Researcher: The target is an ImmA/IrrE family metallo-endopeptidase from Arcanobacterium, possibly one domain of it, and the design is a 64-residue minibinder.

Target: MTVEELEQFIESHGVKIVYTPQLETCGGYSKQHQTIYMPGSYQSLPKNALSVLAHEYAHHLLGHDGPQPPTEEERADRLAAQLIISPTEYELAEKLHEGQLSAIAEELGVTTWIVKAYQRCLRVS

Starting design: MSLEEEALEFLRERDRRARELLREYLRERGSPASEAIVRQMEAEFGPVFAAQFERFLRLLERLQ

The two are predicted to dock like this:
């Protein structure tokens, strides 16, 4: 999934996305405003933007309001990975690259951090 | 059903359907019917999902 595909999906479900120069490295989610805030610099960094945007939308889907404990942040990470990684694309990419993490991440257009979160989802079942 | 479950179910159903159309495309590969399958994908899922189907095809061709 590309960042443009995810933005369209999120906005079609009534959640706003605002890119702002006031954020340098972290995204945020406001439940009150139903709005995801993204660092403005991420508009030129599509892999980072995709991963962070999915993580913030995961907070929306989980009903999170304000800071969360590490266990809930891990839930958000796993959900984000499931949102942006197609199971079919992952299967093909893993076969193509023989399980190599960095090559799979490059193929899918995501960070290695998100690929690791996806792999944790596969082991929990 | 929670918002989480609804979102995941929607995305998984999309992936399942695209996988089925991919299987049909491979079966008809090299015939005029394969182009009709691509057009059906575009009509059923719109341009966003057509891009997903093209990514599947590119990956499969590299595996061969």
């Amino acid at each position: 999934m590309t960042v443009e595909e995810l933005e369209q999906f999120i906005e079609s479900h009534g959640v706003k996305i605002v890119y702002t120069p006031q954020l340098e490295t972290c995204g945020g989610y406001s439940k009150q405003h139903q709005t995801i805030y993204m660092p403005g610099s991420y508009q030129s960094l599509p892999k980072n933007a995709l991963s962070v945007l999915a993580h913030e939308y995961a907070h929306h889907l989980l009903g999170h309001d304000g800071p969360q404990p590490p266990t809930e942040e891990e839930r958000a990470d796993r959900l984000a990975a499931q949102l942006i990684i197609s199971p079919t694309e992952y299967e093909l990419a893993e076969k193509l690259h023989e399980g190599q993490l960095s090559a799979i991440a490059e193929e899918l257009g995501v960070t290695t951090w998100i690929v690791k979160a996806y792999q944790r989802c596969l082991r929990v079942s | 059903m929670s918002l989480e479950e609804e979102a995941l179910e929607f995305l998984r159903e999309r992936d399942r359907r695209a996988r089925e159309l991919l299987r049909e495309y491979l079966r008809e590969r090299g015939s005029p019917a394969s182009e009709a399958i691509v057009r059906q994908m575009e009509a059923e899922f719109g341009p966003v999902f057509a891009a997903q189907f093209e990514r599947f095809l590119r990956l499969l061709e590299r595996l061969q």

How does the binder sit?

Modeller: Every structure and binding outcome here is calculated, with none coming from experiment. Along the binder's first helix, A7, L8, F10 and L11 cover the target's L61, L79, F9 and L83, while D15 and R19 make polar contacts around its T88. The binder's third helix lays F56, L59, L60 and L63 along the target's stretch from T88 to L96, and its R55 and R62 form salt bridges with target glutamates.

Researcher: Call the best design so far the reference. What does A7P do to it in the first round?

Modeller: Predicted binding is improved, and A7P joins the reference. Alanine, early in the first helix, touches the target's L61; proline reaches L79 as well. The binder shifts, its E4 giving up a salt bridge with target R75 and settling against H13. Proline is tolerated near a helix's start, and its ring may suit this leucine surface.

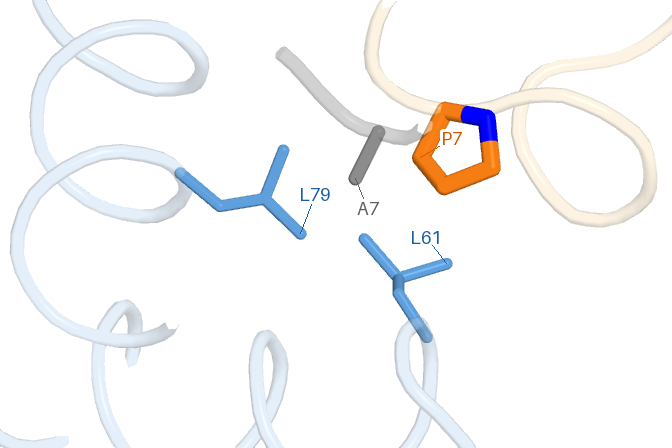
A7P beside the target's L61 and L79, with the old side chain gray, the new one orange and target residues blue. Only one of the repeated predictions is pictured each time, with dashes for its possible hydrogen bonds; the text goes by what most predictions agree on, which may be fewer bonds.

Researcher: And S31R, in a binder loop?

Modeller: Computed binding goes down, so S31 stays. Neither side chain keeps in contact with the target, which leaves the loss unexplained.

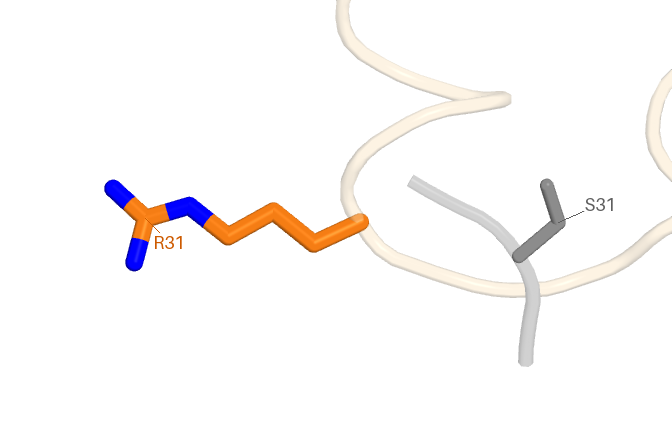
S31R, with no target residue near enough to show.

Researcher: What about P7H+Q52K?

Modeller: The pair is predicted to be strongly deleterious. Histidine leaves the target's L79 for F9, H13 and Y57, and the binder shifts. In the third helix, Q52 hydrogen-bonds to the target's I84 backbone and E89, whereas lysine keeps only a salt bridge with E89. Losing the backbone bond may matter, but either mutation could be responsible.

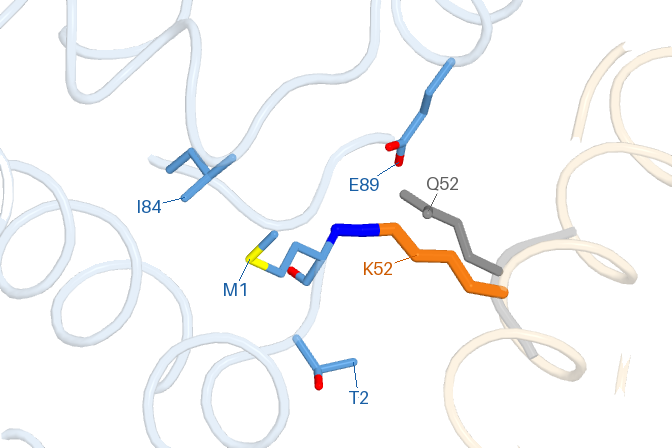
Q52K with the target's M1, T2, I84 and E89.

Researcher: How does E4Y+F56M fare?

Modeller: Predicted binding is essentially unchanged, and neither is kept. Tyrosine trades E4's contacts with target H13 and Y57 for the leucines L61, L62 and L79. Methionine still meets the target's T88 and E89 but, unlike phenylalanine, misses L92. A gain and a loss may cancel, or both may matter little.

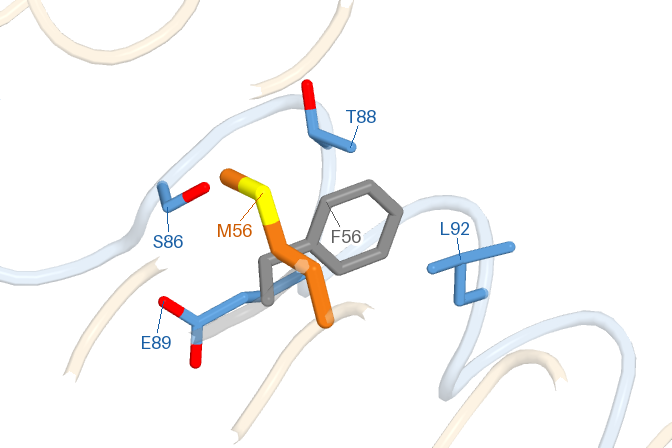
F56M with the target's S86, T88, E89 and L92.

Researcher: What happens with Q52S?

Modeller: Computed binding drops sharply. Serine only grazes the target's E5 and E89, both of glutamine's hydrogen bonds disappear, and the pose moves. This single mutation suggests that glutamine's reach and amide group matter here.

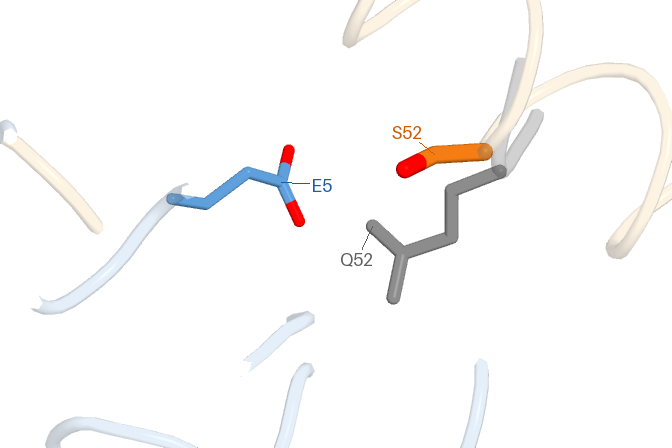
Q52S near the target's E5.

Researcher: And S34V, in the binder's second helix?

Modeller: It is predicted to be neutral, and the reference stands. Neither serine nor valine has a lasting contact with the target.

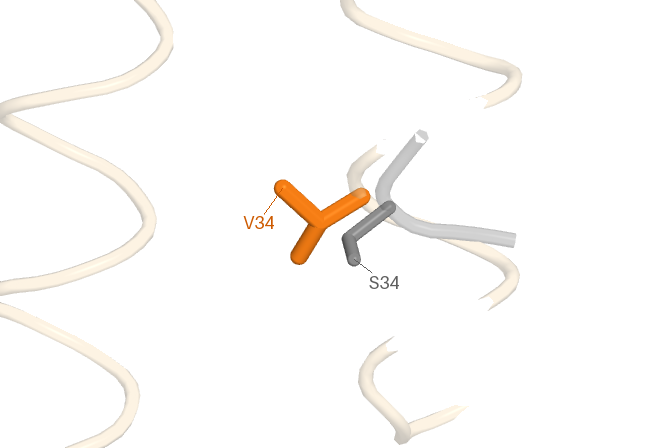
S34V, with no target residue in range.

Researcher: What comes of L3P+A33G?

Modeller: Computed binding goes up, and both are carried forward. Near the binder's N-terminus, L3 rests on the target's F9 and L61, while proline rests on F9 and H13. Loop position 33 stays clear of the target either way. Proline might steady the approach to the first helix, or glycine might ease the loop; the credit cannot be divided.

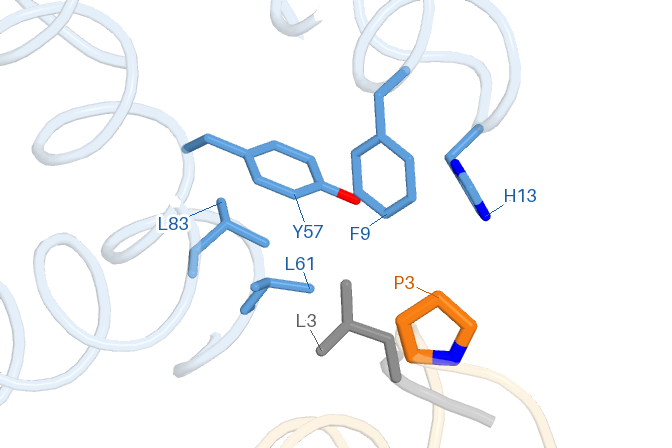
L3P among the target's F9, H13, Y57, L61 and L83.

Researcher: Does L11Q+L59V change anything?

Modeller: Predicted binding is greatly reduced, with no reliable placement of the binder. In the reference, L11 lies against the target's Q82 and L83, and L59 against L92. Making one polar and the other shorter plausibly weakens both helices' hydrophobic contacts, in unknown proportions.

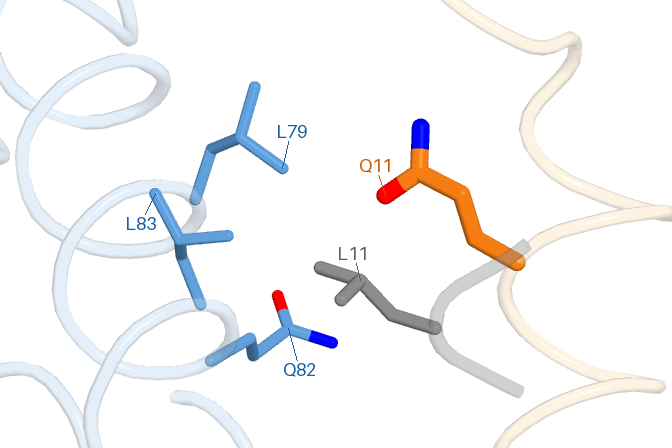
L11Q with the target's L79, Q82 and L83.

Researcher: How about L8Q+D15I, both in the first helix?

Modeller: Together they are predicted to be highly deleterious, and the model cannot settle on a pose. The binder's L8 normally touches target L79, and D15 touches P87. Glutamine brings a polar group to a leucine contact, and isoleucine removes a charge beside the target's S86 and T88. Either could hurt.

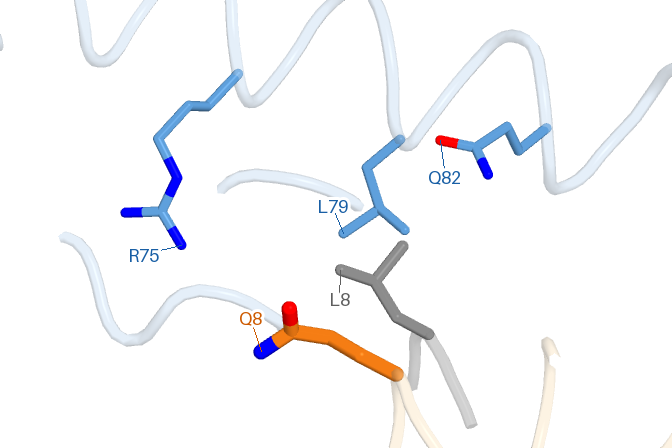
L8Q with the target's R75, L79 and Q82.

Researcher: What does S34V do on the present reference?

Modeller: This time predicted binding is improved, and V34 is adopted. It still stays off the target, but the binder shifts: P7 gains the target's F9 and L8 gains Q82 and L83, while P3 and E4 leave H13. The neighbouring G33 may change how valine fits the fold, though the contacts do not establish a cause.

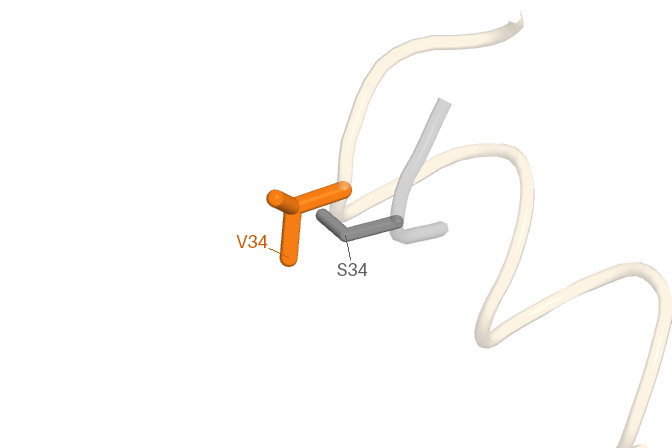
S34V beside no drawn target residues, as none is close.

Researcher: And L59W, in the third helix?

Modeller: Computed binding falls steeply, and no dependable pose emerges. Leucine fits against the target's E89, L92 and E107, where tryptophan is probably too bulky. The earlier loss involving valine is also consistent with a leucine-sized site, though that round included another mutation.

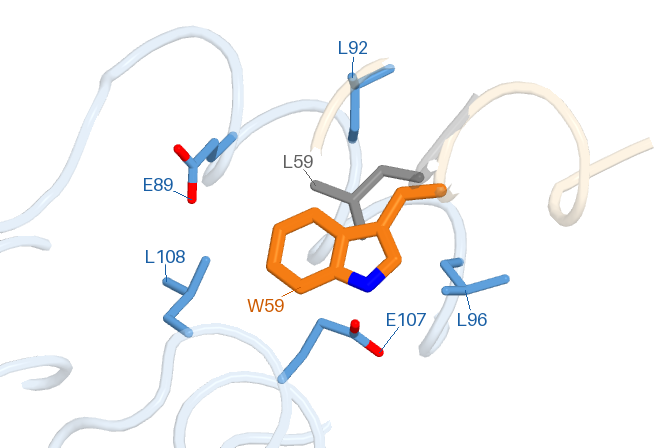
L59W among the target's E89, L92, L96, E107 and L108.

Researcher: What is the result for Q52E?

Modeller: Predicted binding is much reduced, leaving the placement uncertain. In this reference Q52 only brushes the target's S86 and E89, so its contacts hardly explain the size of the loss. Glutamate may be repelled by E89, but serine fares badly too, suggesting a need for the neutral amide itself.

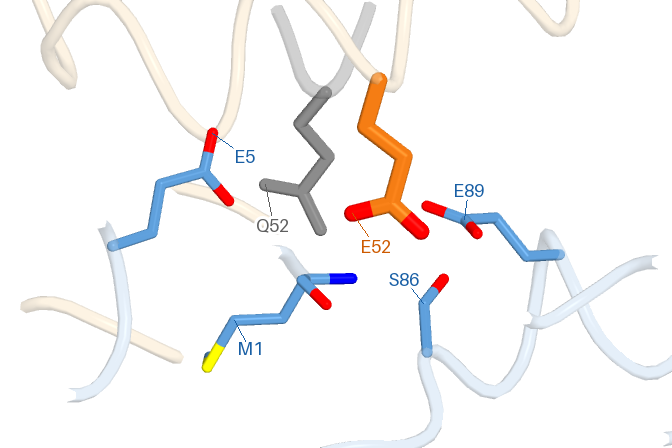
Q52E with the target's M1, E5, S86 and E89.

Researcher: What about R62F+L63E, at the binder's C-terminal end?

Modeller: Computed binding goes down a long way, and the binder takes a different pose. R62 lies on the target's L96 and forms a salt bridge with E107, while L63 covers L92, K95 and L96. Neither replacement holds a contact. Removing the positive charge and putting an acid on a hydrophobic patch could each dislodge this end.

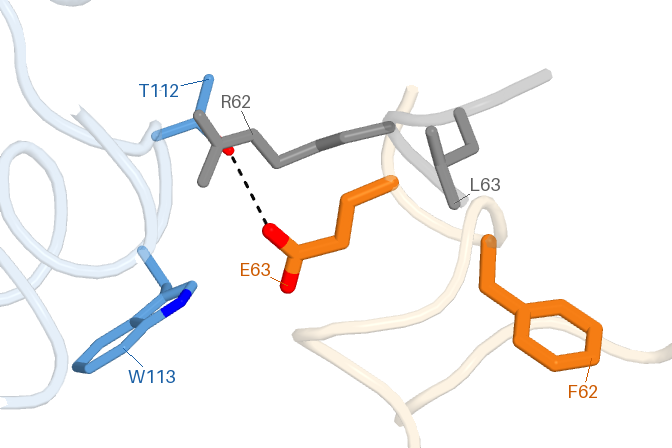
R62F+L63E with the target's T112 and W113.

Researcher: How does L8R do?

Modeller: It is predicted to be severely deleterious. Leucine sits against the target's Q82 and L83, whereas arginine merely skims L79. As the binder shifts, its L11, R12 and R19 lose contacts with target F9, P87 and T88. The site seems to favor a nonpolar side chain.

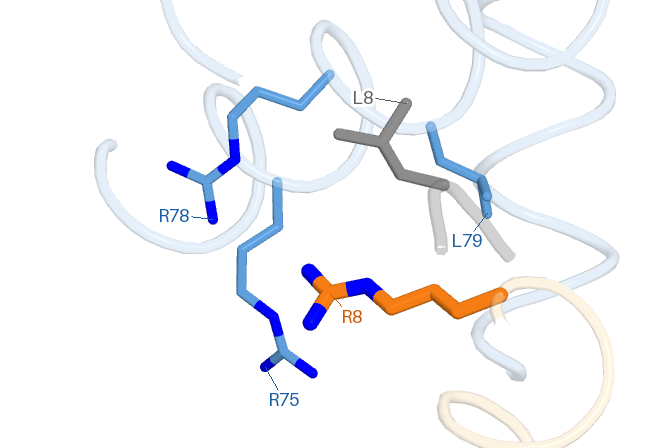
L8R near the target's R75, R78 and L79.

Researcher: And L8M+L63I?

Modeller: Predicted binding is heavily reduced, without a trustworthy pose. Both replacements are hydrophobic, but flexible methionine may fit the target's Q82 and L83 less well, and beta-branched isoleucine may not match leucine against L92, K95 and L96. Shape apparently matters at one or both positions.

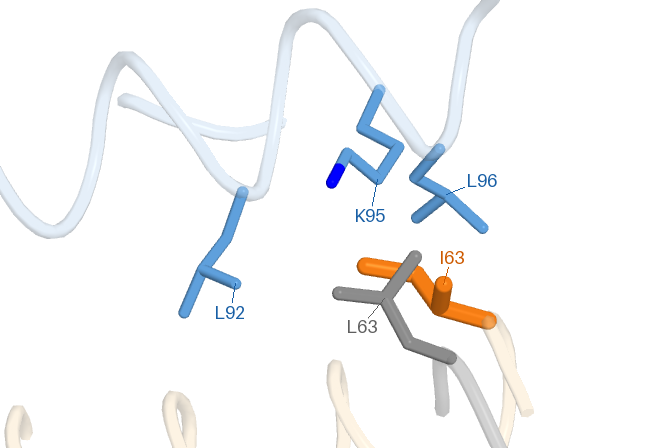
L63I with the target's L92, K95 and L96.

Researcher: What does R12A+D15N do?

Modeller: Computed binding goes down markedly, and the binder finds no well-defined position. R12 and D15 both lean on the target's P87, and D15 hydrogen-bonds to S86 and T88. Alanine loses arginine's reach, and uncharged asparagine may accept those bonds less well. Their separate effects are unknown.

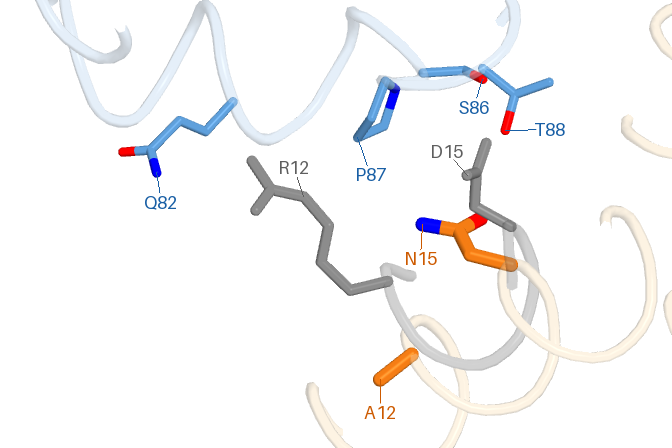
R12A+D15N with the target's Q82, S86, P87 and T88.

Researcher: Which design is best overall?

Modeller: The one carrying L3P+A7P+A33G+S34V. Its predicted binding is far better than the starting design's, and its interface is modelled with confidence.

Final design: MSPEEEPLEFLRERDRRARELLREYLRERGSPGVEAIVRQMEAEFGPVFAAQFERFLRLLERLQ

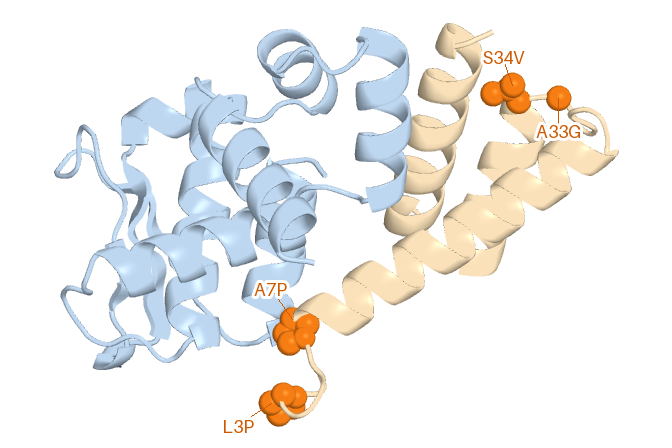
The final complex, with the target pale blue, the binder pale orange and side chains that differ from the start as orange spheres.

Researcher: So what does this target want from a binder?

Modeller: The predictions favor two hydrophobic patches with polar contacts between them. On the first helix, that means proline at 7 against the target's F9 and L61, with F10 and leucines at 8 and 11 covering its F9 and L83. On the third, leucines at 59 and 63 cover the target's L92 and L96, and R62 pairs with its E107. In between, the binder's D15 hydrogen-bonds to target S86 and T88, its R19 and R55 pair with E91 and E89, and glutamine is the preferred residue at 52.

The predictions argue against arginine at 8, tryptophan at 59, and serine or glutamate at 52. Support for keeping R12, D15, L11, R62 and L63 comes from paired mutations, so it is less certain individually. Away from the interface, the models favor keeping S31 and using V34 in the design that carries P3 and G33.